# Mutating a nanobody against a bacterial DUF3303 protein

The target is a bacterial DUF3303 domain-containing protein: MQFMLTWTLHPETFEEALQYFSQLTPEDDREQLGESVTLVGRWNDLVSRTGVAILESDDVSAVNDFCLKWTNVCDMKITPVMNDEKVRALGKSRS

The starting nanobody, numbered sequentially rather than by an antibody scheme: EVQLVESGGGLVQAGGSLRLSCVASGITSKRILSAWYRQPPGNERDWVATILTELTPRADSVKGRFTVSRDNAKNTLYLQMNSLEPEDTATYYCWDRKNKIWGQGTLVTVSS

Modelled complex:
């Protein structure tokens, strides 16, 4: 199952969050996400202090647990999403 | 006025351990990110480890050997250094990002 994670970094802690993130490795990302959550892709808009990621997991609690690690520096939203294959399959079934 | 004071440095044999402390005083704003840096003799100040959330990124050269932790009730940042090597010889500084201040440093010397 795929989730779209969007966030807005708090302005008063932006530089702290940026320094911390710049010092994480891909192995650190995997450790923070845990074994049941996979990062499909992540993009940051540093000028607006926002970002988006696609996560894959069958465990919504694990997705929330990951997000809760960051709530001291950002506001986050988790939205269930569908890839093109699933959207097209759903559309075909509706006829 | 915010001040950082490091302690716990000294002379230690290779393979030994030390625990550094950094006590903050005069805190008037919430601290989110703290870090340890070190400056080897005659060199630039290098990043060692950072703490913001539970996972604490560390420089590759110290991964598995150094651990950073924090006691917010005591306003104290810790660096546990194990399996020390002569290359770890440096003055160790704590850094507070919010207030943009350094401590005065504590010297660690690792002899072979």

Every structure and effect on binding here comes from a computer model's assessment of the interface, not from measurement.

1. What does R97F, in the binder's CDR3 loop, do? Prediction: The modelled interaction gets much weaker than in the starting design, our first reference. R97 forms a salt bridge with target E15 and rests against target E16, whereas the variant cannot be placed reliably. An uncharged aromatic ring probably suits this acidic patch poorly.

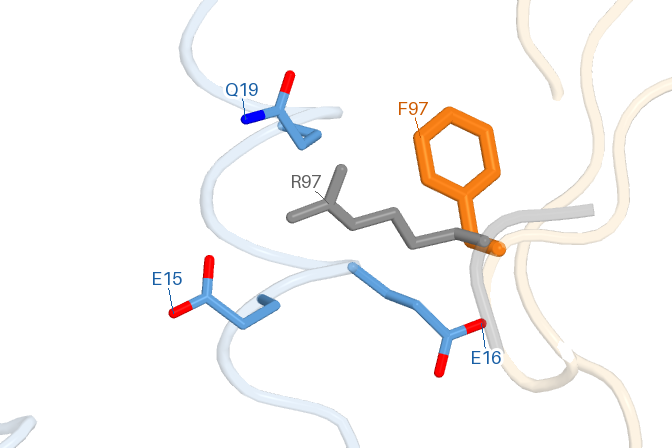
R97F beside target E15, E16 and Q19, with the old side chain in gray, the new one in orange and target residues in blue. Throughout, dashed lines are the polar contacts of just the one model drawn; a bond that most other predictions lack is treated as absent in the text.

2. How does L33F fare in CDR1? Prediction: The variant is predicted to bind worse. Phenylalanine touches target E16, Q19 and Y20, just as leucine does. Elsewhere, binder I32 loses target E16, while new contacts form with target Q19, K69 and N72. These shifts do not clearly explain the decline.

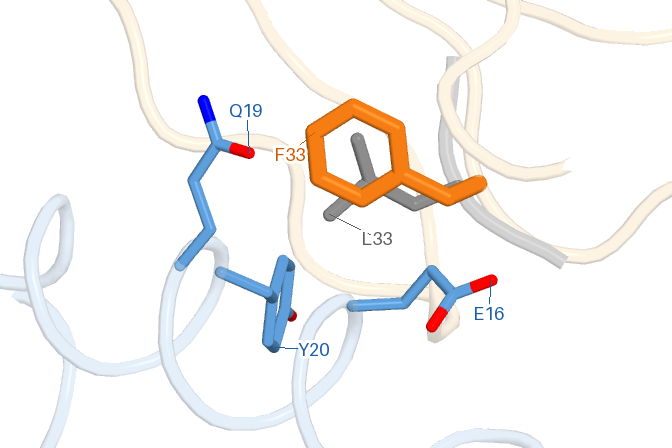
L33F with target E16, Q19 and Y20.

3. What if CDR2 carries L52D? Prediction: Computed binding goes down sharply. L52 nestles against target E16, Y20 and V73, and with aspartate no convincing complex forms. The likely cost is trading a hydrophobic contact for a negative charge next to a target glutamate.

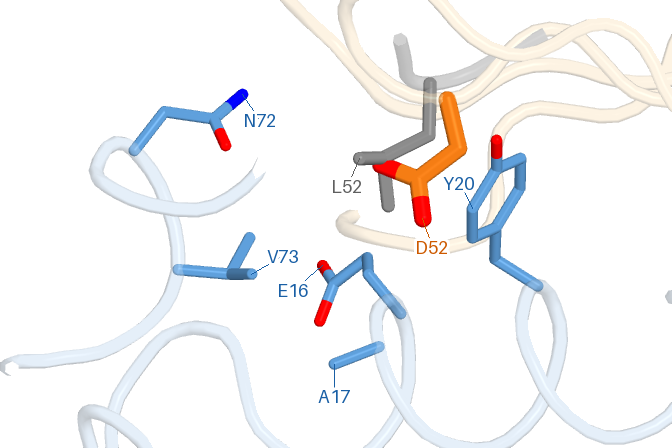
L52D laid onto the reference's pose, with target E16, A17, Y20, N72 and V73.

4. And L52E together with L55T, both in CDR2? Prediction: The pair is expected to reduce affinity greatly. In the reference, L55 lies against target D28, E31 and Q32, and its backbone hydrogen-bonds to target Y20. The variant has no dependable pose. Both mutations replace leucine with something polar, and either could be responsible.

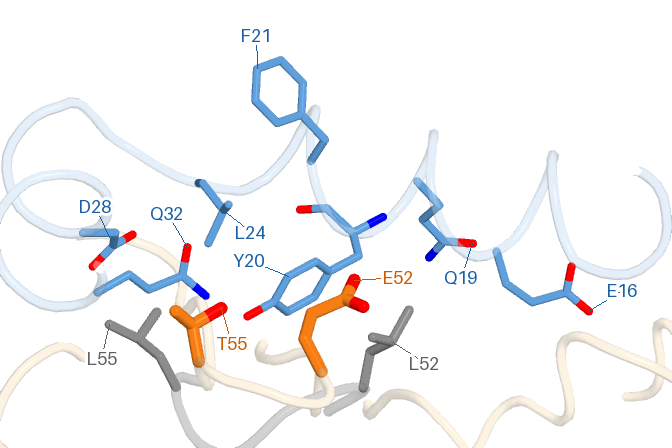
L52E and L55T laid onto the reference's pose, with target residues including E16, Y20, D28 and Q32.

5. What comes of pairing P57S in CDR2 with K98R in CDR3? Prediction: The modelled interaction gets stronger, and this variant becomes the reference. Proline touches target Y20, Q23 and L24, while serine keeps only Y20. Arginine preserves lysine's salt bridge to target E16 and its hydrogen bond to the backbone of target E12.

CDR2 also resettles. Binder T53 and L55 give up their hydrogen bonds to target Y20, L55 packs against that ring instead, and binder L52 and T53 reach target A17 and N72, respectively. Removing a rigid proline may permit this shift, but neither mutation can be credited alone.

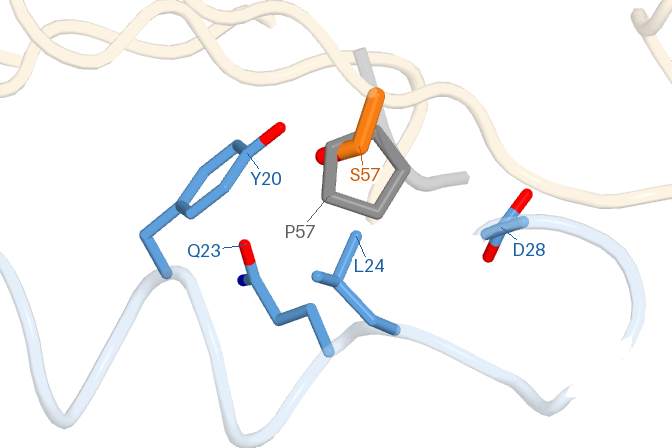
P57S with target Y20, Q23, L24 and D28.

6. How does CDR2 respond to L52V plus L55I? Prediction: This variant is predicted to bind far worse. In the new reference, L52 meets target E16, A17, Y20 and V73, and L55 meets target Y20, K69 and W70. The variant finds no reliable placement. Both replacements are hydrophobic but branch closer to the backbone, suggesting that shape matters at one or both sites.

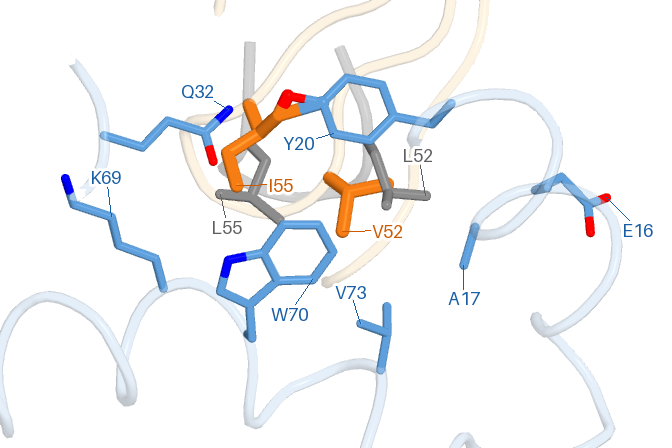
L52V and L55I with target E16, A17, Y20, Q32, K69, W70 and V73.

7. What about L55V in CDR2 with R97Y in CDR3? Prediction: Computed binding goes down. Valine retains leucine's partners. Tyrosine still touches target E16 and Q19 but lacks arginine's contact with target E15 and its hydrogen bond to Q19. Those losses may outweigh new CDR2 contacts with target Y20, Q32 and W70, though the smaller valine could also contribute.

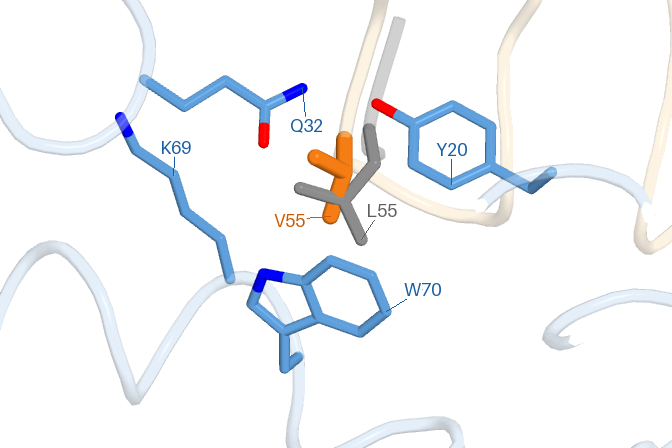
L55V with target Y20, Q32, K69 and W70.

8. Where do I32V in CDR1 and R97Q in CDR3 lead? Prediction: Expected affinity stays about the same, and the reference is kept. Valine touches target T13 and E16 as isoleucine does, while glutamine keeps only target E16 of arginine's partners. Position 97 apparently can do without a positive charge, at least in this pairing.

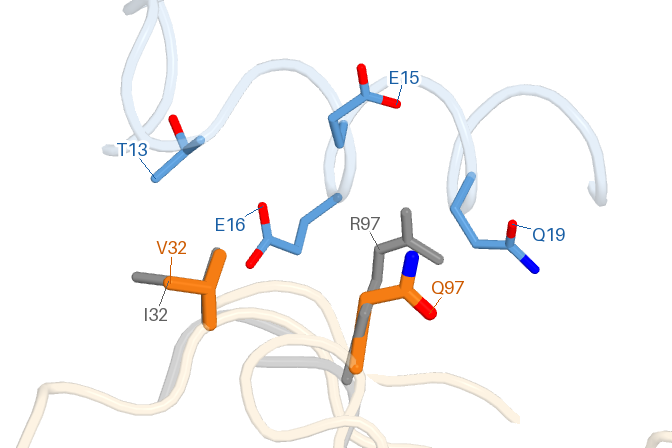
R97Q and I32V with target T13, E15, E16 and Q19.

9. What happens with R98Y in CDR3? Prediction: The mutation is expected to reduce affinity. Tyrosine only grazes target E16, losing both the salt bridge and the hydrogen bond to the backbone of target E12. Binder R97 also packs less against target Q19. A long, positive side chain seems the better match here.

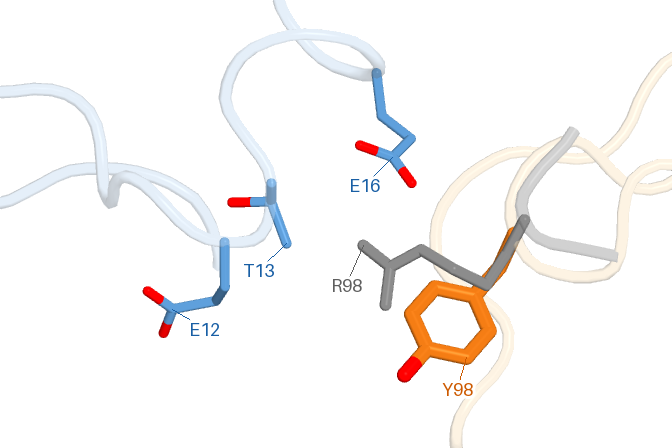
R98Y with target E12, T13 and E16.

10. How does L52R play out in CDR2? Prediction: The modelled interaction becomes far weaker. Leucine's fit against target E16, A17, Y20 and V73 gives way to an uncertain pose. Despite the nearby glutamate, this largely hydrophobic site appears to suit a positive side chain no better than a negative one.

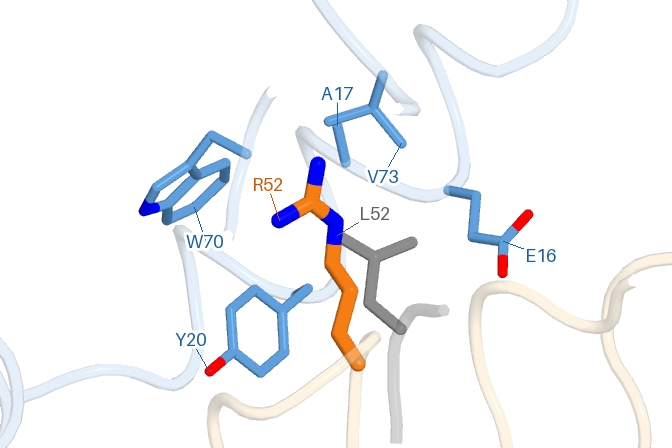
L52R with target E16, A17, Y20, W70 and V73.

11. What do L52I and L55W do together in CDR2? Prediction: Computed binding drops steeply. Both leucines contact target Y20 in the reference, and the variant yields no trustworthy complex. Isoleucine's different branching, tryptophan's bulk or both may upset the packing around that ring.

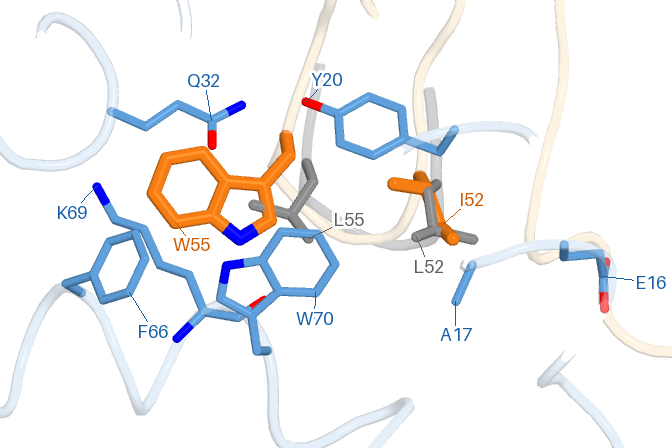
L55W and L52I with target residues including A17, Y20, F66, K69 and W70.

12. What is the effect of I32L in CDR1 with T50S in CDR2? Prediction: The variant is predicted to bind worse. Leucine still touches target T13 and E16, and serine keeps threonine's hydrogen bond to target Q23. Binder R97 loses its packing against target Q19, but the contacts otherwise offer little explanation.

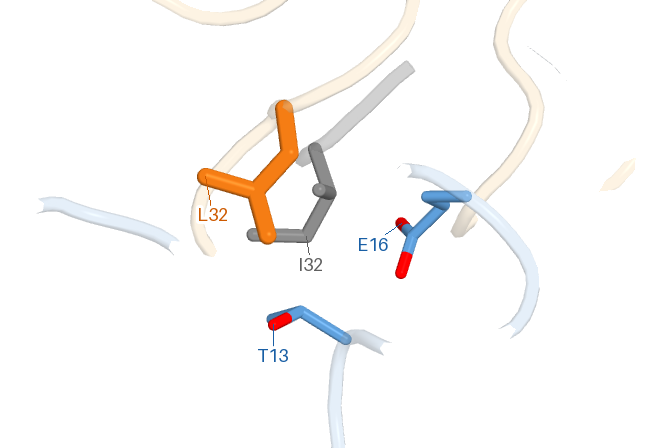
I32L with target T13 and E16.

13. What if CDR1 takes L33Y? Prediction: Computed binding is essentially unchanged, so leucine stays. Tyrosine maintains the contacts with target E16, Q19 and Y20 and adds hydrogen bonds to target Q19 and Q23, while binder R97 stops packing against Q19. Given phenylalanine's result in the earlier reference, the hydroxyl may repay the cost of fitting a ring.

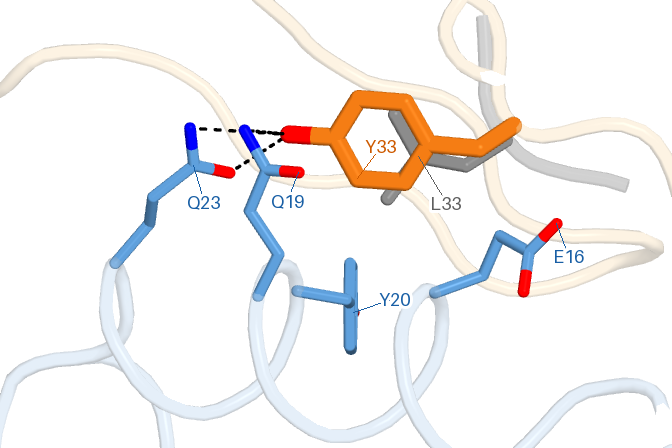
L33Y with target E16, Q19, Y20 and Q23.

14. And L33P at the same position? Prediction: A large loss of affinity is expected. The nanobody no longer has a well-defined position on the target. Proline probably cannot cover target E16, Q19 and Y20 as leucine does, and its constrained backbone may distort CDR1.

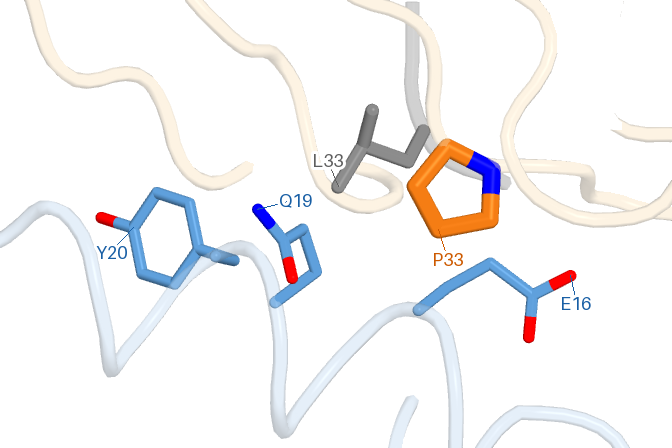
L33P with target E16, Q19 and Y20.

15. How does L33I in CDR1 combine with S57Q in CDR2? Prediction: The modelled interaction gets much weaker. Isoleucine keeps leucine's partners, but glutamine leaves target Y20 for target L24 and D28. The longer side chain may fit poorly beside the ring, although an effect of isoleucine's shape cannot be excluded.

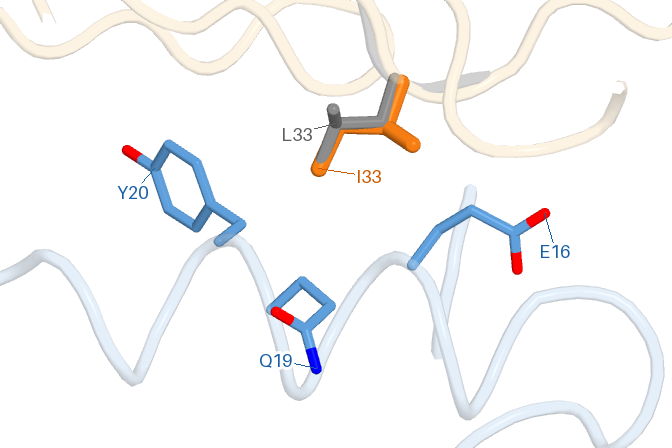
L33I with target E16, Q19 and Y20.

16. What does S57A do in CDR2? Prediction: Computed binding goes up, and the variant becomes the reference. Alanine rests against target Y20 just as serine does, so the contacts alone do not explain the gain. A small nonpolar methyl group plausibly suits the aromatic ring better than a hydroxyl with no hydrogen bond to the target.

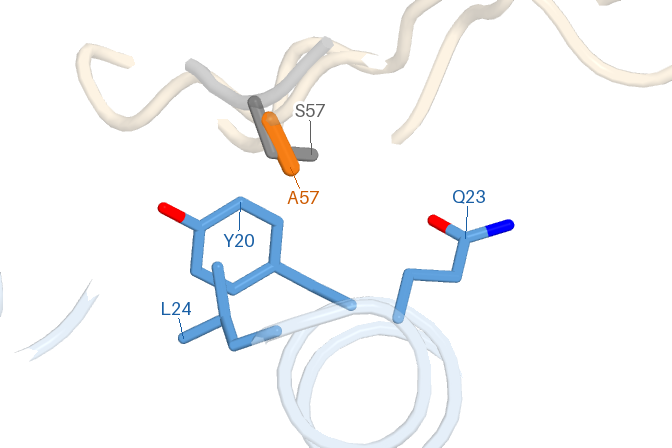
S57A with target Y20, Q23 and L24.

The best design overall carries P57A and K98R relative to the start. It is predicted to bind far better than the starting nanobody, with moderate confidence in the modelled interface.

Its sequence is: EVQLVESGGGLVQAGGSLRLSCVASGITSKRILSAWYRQPPGNERDWVATILTELTARADSVKGRFTVSRDNAKNTLYLQMNSLEPEDTATYYCWDRRNKIWGQGTLVTVSS

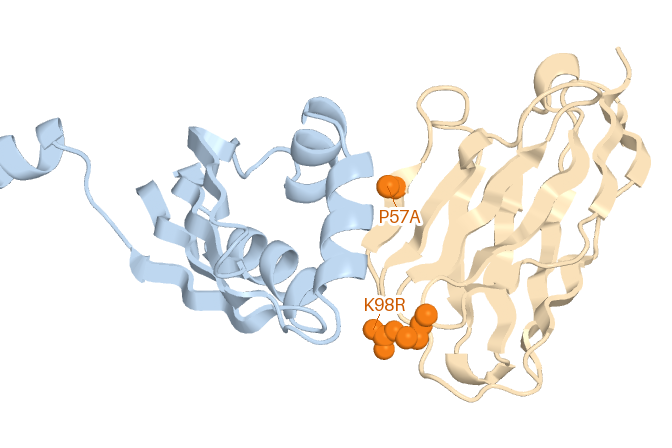
The final complex, with the target in pale blue, the binder in pale orange and the side chains changed by P57A and K98R as orange spheres.

What does this target want from a binder? The predictions favor close hydrophobic packing around target Y20, which sits on a helix and meets binder L33, L52, L55 and A57. Leucine looks especially important at 52: every variant that replaces it is predicted to bind far worse, though only aspartate and arginine are tested alone. Leucine is also the safest choice at 55, where all the evidence comes from paired mutations. Position 33 accepts leucine or tyrosine, and 57 does best with a small alanine.

Around that core, the predictions favor a long, positive side chain at binder position 98 to reach target E16 and the backbone of target E12. Binder T50 and R97 supply hydrogen bonds to target Q23 and Q19, respectively, and binder I32 covers target T13 and E16, although the pair I32V and R97Q is tolerated. The changes to avoid are charge at 52, proline or phenylalanine at 33, and aromatic rings in place of the positive residues at 97 and 98.